A minibinder for a transglutaminase-like domain

This site asks a binder to satisfy several kinds of chemistry at once. Aliphatic and aromatic patches lie among acidic and basic side chains, and loops expose backbone groups that need hydrogen-bond partners. The target is a transglutaminase-like domain-containing protein from Geobacteraceae, and the binder has 90 residues.

Target sequence: MKYVHISLMKARSDPFQELLFRLAHRFRCAILRSNPRTGRLITLRDFPVGACGDASLLLAKYLQVNGCGRPLYIVGKRNGLIHAWLQLGDLTIDITADQFDDQDAGVIVSAESAWHLSFNGKIYSVADFCLYDQLSAFELTKAYKVITRSL

Starting binder: MLTREEKKEKLKEVLEEYEKEYKNPGYGLYAGFLRGINPFPFEAIKFKGKEFNNYEDLLKELEITIKEFYEIFYELAEENPEKFKKLASV

Here is the predicted structure of the unmutated complex.
Amino acid sequence: MKYVHISLMKARSDPFQELLFRLAHRFRCAILRSNPRTGRLITLRDFPVGACGDASLLLAKYLQVNGCGRPLYIVGKRNGLIHAWLQLGDLTIDITADQFDDQDAGVIVSAESAWHLSFNGKIYSVADFCLYDQLSAFELTKAYKVITRSL
Amino acid sequence: MLTREEKKEKLKEVLEEYEKEYKNPGYGLYAGFLRGINPFPFEAIKFKGKEFNNYEDLLKELEITIKEFYEIFYELAEENPEKFKKLASV
Repeated sequence: MKYVHISLMKARSDPFQELLFRLAHRFRCAILRSNPRTGRLITLRDFPVGACGDASLLLAKYLQVNGCGRPLYIVGKRNGLIHAWLQLGDLTIDITADQFDDQDAGVIVSAESAWHLSFNGKIYSVADFCLYDQLSAFELTKAYKVITRSL
Repeated sequence: MLTREEKKEKLKEVLEEYEKEYKNPGYGLYAGFLRGINPFPFEAIKFKGKEFNNYEDLLKELEITIKEFYEIFYELAEENPEKFKKLASV
């Protein structure tokens, strides 16, 4: 019960936002444990580097399975740097932002993120990889099963 | 009819064009192209003086199926893993 800890809890008083953070953090930890190169999904090989798209799509499935809804897949560009993440209502969700030199947080769930606004993101689609071509859906499903095996 | 190696060379040219334009093209962005969507929704896909609305149209122009693209992309990554690592965050 430290005052610093209490301050962080007050800043995250929304129960749904806290749930999203716990689920996103759990999923990111599962990626790190699982070595998700199985099934030739090389986009996760050096997670979080280069993983923003596929990690977001995989996280979106995990959130949906856990009853949180269907996030939107967001893509943005800043000074030639491309980044992708999820939007769920007014909440920005990102588990790969620490691949950039100006962001240390590995997991972000926030209603206000100036850092994400700097990418001028656009809604690209609903984040549902099961609606993609058969090969993509197969490879991402295989990676998802490996990642969630211990969750 | 193009050979597998000719398709591989065409794909390398596409990837090189994106490397010139973007500091972090990364596997995640290329995998986004494989999903038949343009990961740069505010910009046309440009290649050799042509513009494309989506990645599927570019692959049709190159006569490369999505399956062939996946296979060739993994080959390129296995041949030069350090190149693909270095593109991700700069």

Structures and outcomes alike are computed, not measured, with every effect resting on how a prediction model rates the interface. Mutations are always in the binder, and each trial modifies the best design so far.

Trial 1 combines Pro41Glu, Phe42Asp and Lys67Trp. Loop residue Pro41 rests on target Val75 and Tyr124, Phe42 lies against target Lys122, and helical Lys67 grazes target Leu135. The variant is predicted to bind more weakly, and the model cannot place it reliably. Replacing two nonpolar rings with acids may spoil the loop's packing, though the tryptophan could also contribute.

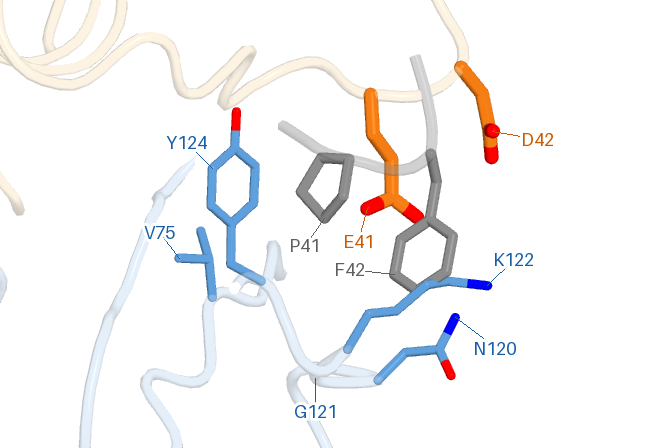
Pro41Glu and Phe42Asp near target Val75, Lys122 and Tyr124, with old side chains gray, new ones orange and target residues blue. Each close-up shows one of several predicted models, with close polar atoms joined by dashes; some don't hold up in repeat predictions, and the text doesn't count them.

Trial 2 makes Pro81Gln, at a helical position that brushes target Arg45. Predicted binding is essentially unchanged. Glutamine only skims target Ile42 and Arg45, so the position seems peripheral. Binder Glu78 gains a salt bridge to Arg45 without evident benefit.

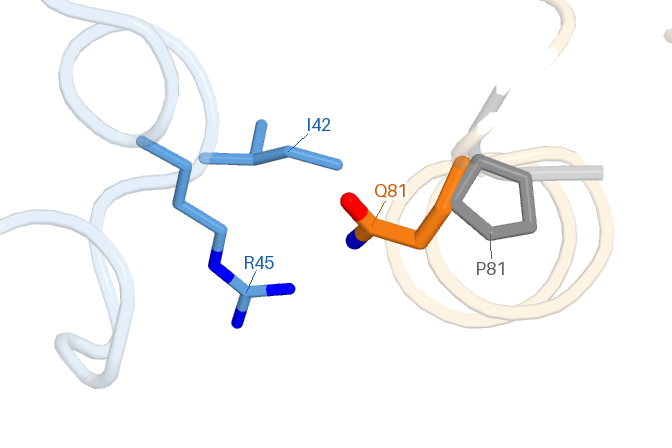
Pro81Gln beside target Ile42 and Arg45.

Trial 3 brings together Arg35Phe, Glu78Met and Lys85Arg, all in helices. Arg35 pairs with target Asp54 and leans on Ser136 and Leu140; Glu78 has no persistent partner, and Lys85 lightly meets target Asp46 and Val49. The set is predicted to impair binding and yields no dependable complex. Phenylalanine cannot replace the salt bridge, a plausible cause that this combination does not isolate.

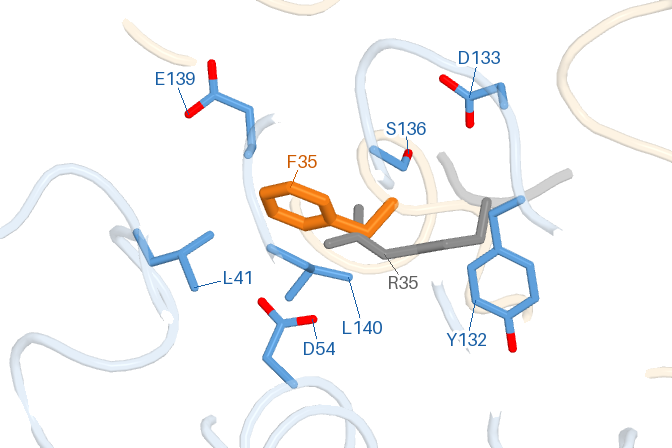
Arg35Phe among target Asp54, Ser136, Glu139 and Leu140.

In trial 4 the mutations are Asn24Arg, Leu34Ile and Phe42Leu. Loop residue Asn24 sits against target Leu81 and Ile82 and hydrogen-bonds to the Ile82 backbone. Leu34 grazes target Asp133 and Ser136, while Phe42 covers Lys122. This variant scores below the best design so far, with its position on the target uncertain. Arginine may be too long for asparagine's backbone bond, but the other mutations remain suspects.

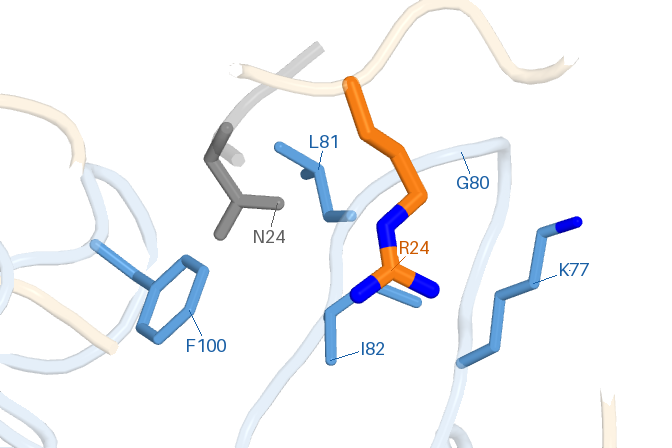
Asn24Arg, overlaid on the earlier design's pose, near target Gly80, Leu81 and Ile82.

Trial 5 tests Tyr74His. This helical tyrosine contacts target Ile42 and hydrogen-bonds to the backbone of Arg40. The two designs score about level. Histidine keeps the Ile42 contact without the hydrogen bond, suggesting that a modest ring suffices. Elsewhere, binder Tyr70 meets target Glu139, and binder Lys23 loses its bond to target Asn79.

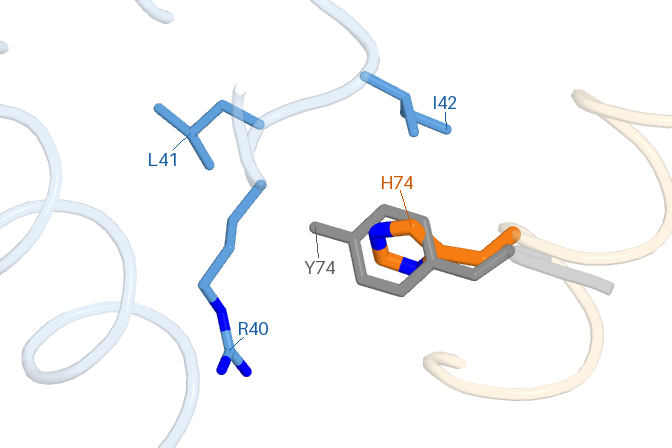
Tyr74His next to target Arg40, Leu41 and Ile42.

Trial 6 joins Asn24Asp, Ile37Lys and Phe42His. Asn24 holds the target's Ile82 backbone, loop residue Ile37 nestles against target Tyr73, Tyr124 and Tyr132, and Phe42 rests on Lys122. Weaker binding is predicted, and no trustworthy arrangement emerges. Aspartate lacks the amide's hydrogen-bond donor, and lysine may suit the tyrosines poorly, but these effects cannot be separated.

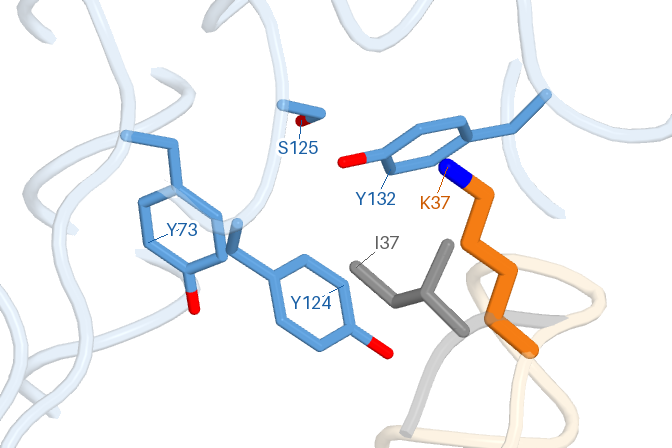
Ile37Lys facing target Tyr73, Tyr124 and Tyr132.

Trial 7 is Lys23Gly alone. This loop lysine lies along target Gly80 and Leu81, bonds to the Asn79 backbone and shares a backbone-to-backbone hydrogen bond with Gly80. The mutation is predicted to impair binding, leaving the binder without a reliable placement. Glycine removes the side-chain contacts and probably loosens the backbone that pairs with Gly80.

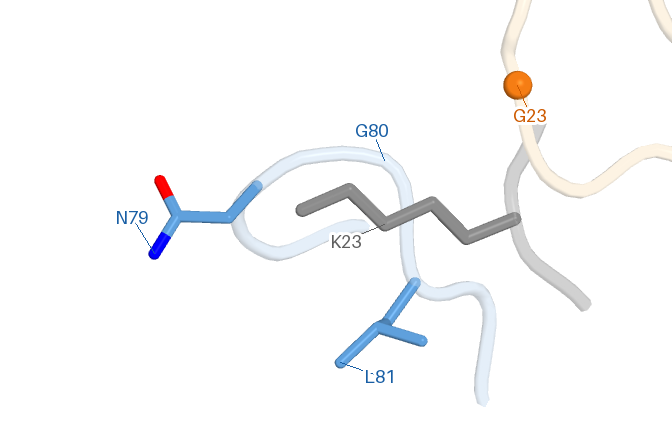
Lys23Gly, overlaid on the earlier design's pose, beside target Asn79, Gly80 and Leu81.

Trial 8 changes three phenylalanines through Phe40Asp, Phe69Lys and Phe84Leu. Loop residue Phe40 touches target Ile82, while the two helical residues make no lasting target contact. The variant is predicted to bind far more tightly and becomes the best design so far. Asp40 forms a salt bridge with target Lys77, Leu84 just reaches target Ile42, and Lys69 has no regular partner. Binder Tyr70 also gains a bond to the target's Ser136 backbone, and binder Val90 meets target Phe100. The charge pair is an attractive explanation, but the credit belongs to the set.

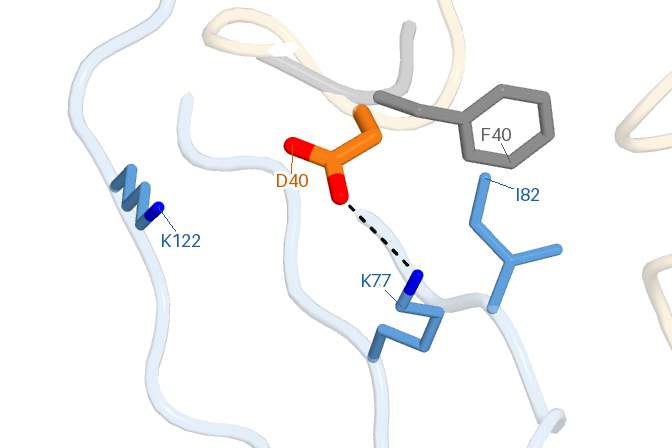
Phe40Asp near target Lys77, Ile82 and Lys122.

Trial 9 introduces Ile66Pro, where a helical isoleucine leans on target Asp133. Predicted binding hardly moves, and the mutation is not kept. Proline merely brushes target Leu135, so the Asp133 contact appears dispensable, although small shifts around binder residues 40 to 42 could compensate.

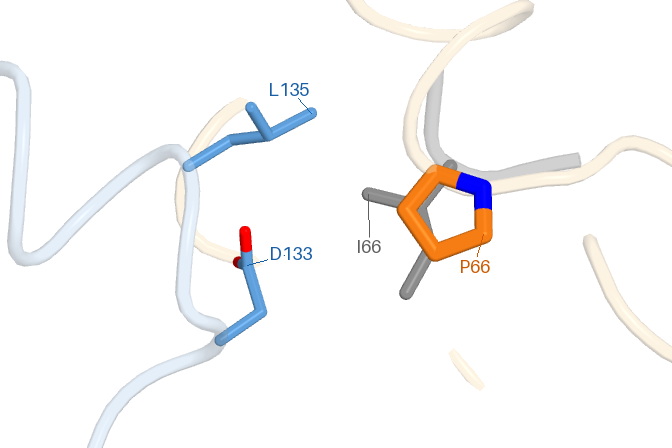
Ile66Pro beside target Asp133 and Leu135.

Trial 10 combines Lys23Trp, Arg35Met and Ser89Thr. Lys23 grips the target's Asn79 to Leu81 segment. Arg35 now bridges target Asp54 and Glu139, bonds to Ser136 and contacts Tyr132 and Leu140, while loop residue Ser89 grazes target Val49. The variant scores far below the best design so far and has no credible docked structure. Methionine cannot pair with the acids, and tryptophan cannot mimic lysine's flexible amine; either loss might be enough.

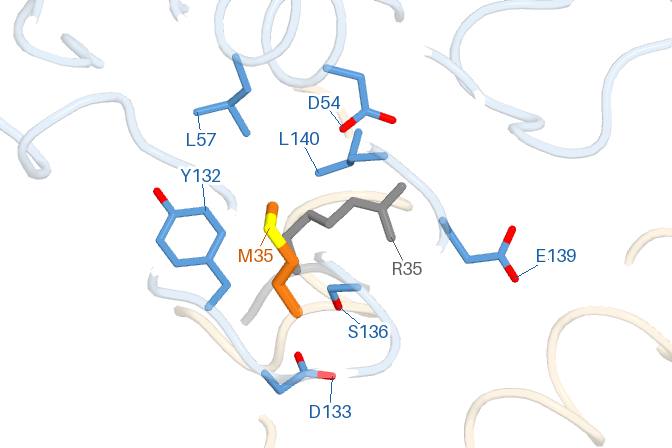
Arg35Met among target Asp54, Tyr132, Ser136, Glu139 and Leu140.

Trial 11 makes Asn24Asp, Pro39Asn and Phe42Lys, all in loops. The original residues touch target Leu81 and the Ile82 backbone, Ile82, and Lys122, respectively. Binding is predicted to be much weaker. Asn39 still contacts Ile82, but Asp24 loses the backbone bond, Lys42 finds no stable partner, and binder Lys23 loses its backbone pairing with target Gly80. A missing donor at 24 and repulsion between Lys42 and target Lys122 are both plausible causes.

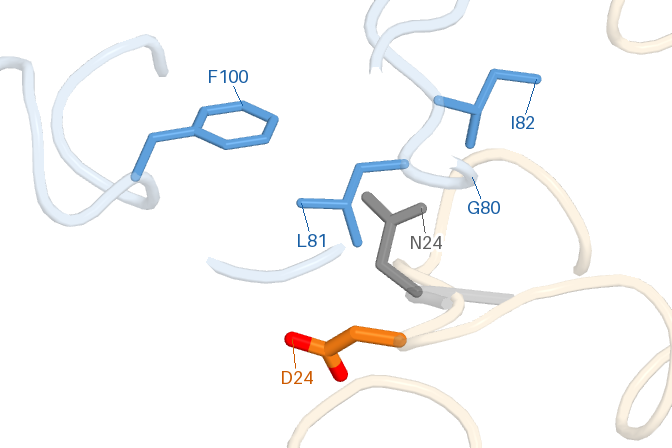
Asn24Asp near target Gly80, Leu81 and Ile82.

Trial 12 tries Ile37Leu, where isoleucine now lies against target Tyr124 and Tyr132. The variant scores about the same, so isoleucine stays. Leucine touches the same rings, suggesting that the exact branching matters little.

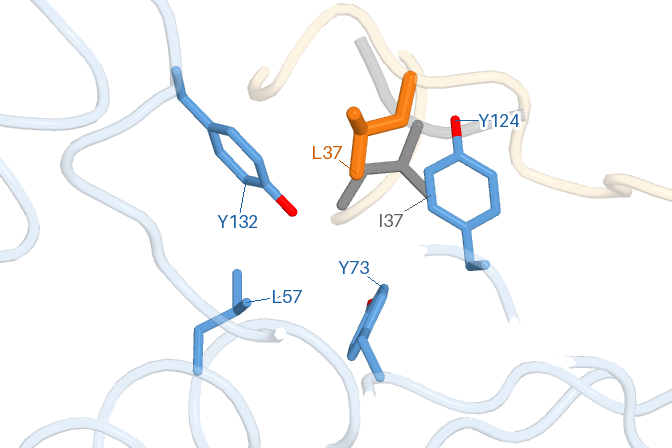
Ile37Leu facing target Tyr73, Tyr124 and Tyr132.

Trial 13 makes Tyr74Trp, at a tyrosine that currently rests on target Ile42. This is predicted to impair binding severely. Tryptophan loses Ile42 and only skims target Arg40. Since histidine is tolerated in the starting design, the larger indole probably fails to fit where a single ring does.

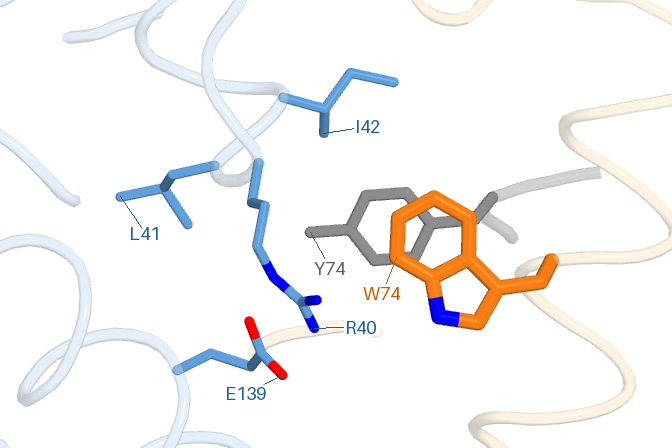
Tyr74Trp near target Arg40, Ile42 and Glu139.

Trial 14 substitutes Ile37Glu, again at the isoleucine against target Tyr124 and Tyr132. The variant is predicted to bind more tightly and is carried forward. Glutamate contacts both rings and target Tyr73, and hydrogen-bonds to Tyr73 and Tyr132. Several packing contacts shift elsewhere. The likely lesson is that tyrosines offer hydroxyls as well as rings: glutamate's methylenes pack while its carboxylate accepts bonds that isoleucine, leucine and lysine cannot.

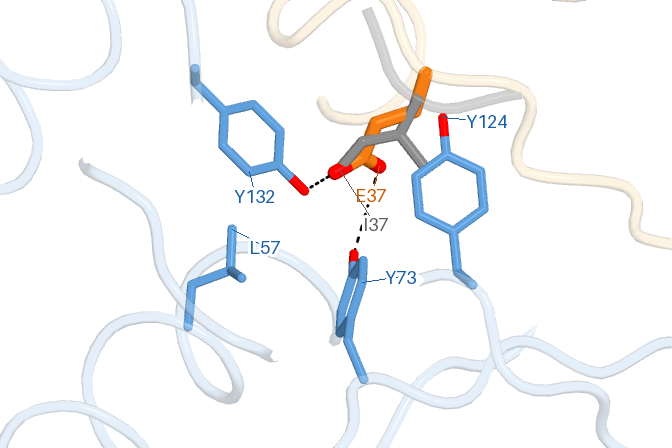
Ile37Glu among target Tyr73, Tyr124 and Tyr132.

Trial 15 groups the helical mutations Ala31Gly, Ile66Tyr and Lys67Glu. Ala31 grazes target Thr43, Ile66 contacts target Asp133 and Leu135, and Lys67 brushes Leu135. The result scores below the best design so far. Gly31 and Glu67 make only glancing contacts, and Tyr66 keeps Asp133 but loses Leu135. Binder Arg35 trades target Glu139 and Ser136 for Leu57 and Tyr73. Glycine, one turn away, may loosen its helix, though that is conjecture.

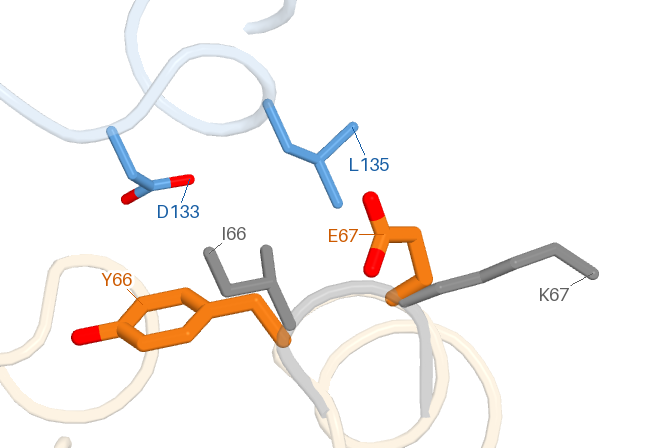
Ile66Tyr and Lys67Glu beside target Asp133 and Leu135.

Trial 16 takes Lys67Glu by itself, at the lysine that brushes target Leu135. Predicted binding is about unchanged, and the mutation is not retained. Glutamate makes the same faint contact, so charge seems unimportant here, pointing to Ala31Gly, Ile66Tyr or the combination as the previous trial's problem.

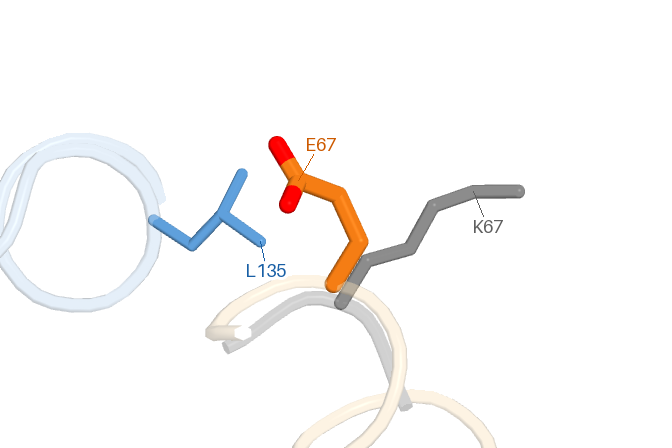
Lys67Glu next to target Leu135.

The overall best is the trial 14 design, carrying Ile37Glu, Phe40Asp, Phe69Lys and Phe84Leu. It is predicted to bind far more tightly than the start, with a confidently modelled interface in which binder Lys69 also pairs with target Asp133.

Final binder: MLTREEKKEKLKEVLEEYEKEYKNPGYGLYAGFLRGENPDPFEAIKFKGKEFNNYEDLLKELEITIKEKYEIFYELAEENPEKLKKLASV

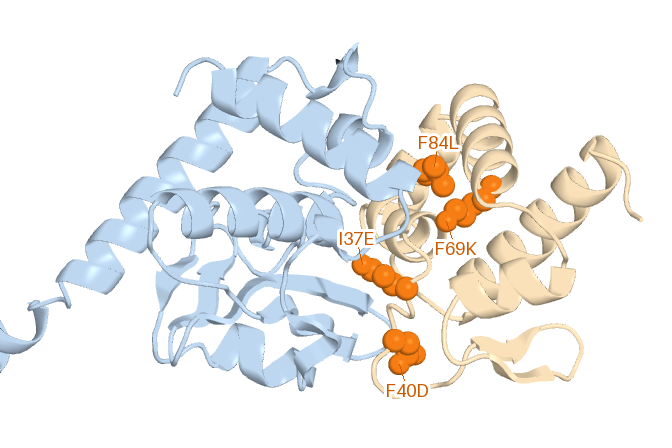
The whole final complex, with the target pale blue, the binder pale orange and side chains that differ from the start as orange spheres.

For this target, the predictions favor polar groups matched to specific partners and supported by packing. The single-mutation evidence supports glutamate at binder position 37 for target Tyr73 and Tyr132, lysine over glycine at 23 along the target's Asn79 to Leu81 segment, and a single ring at 74 against target Ile42. Evidence from combinations suggests Arg35 between target Asp54 and Glu139, Asn24 at the target's Ile82 backbone, Asp40 opposite target Lys77, and nonpolar Pro41 and Phe42 over the target strands bearing Val75 and Lys122. Binder positions 67 and 81 look more permissive. The predictions argue against glycine at 23 and tryptophan at 74 and, less certainly, against removing the charge at 35, the amide at 24 or the aromatic ring at 42.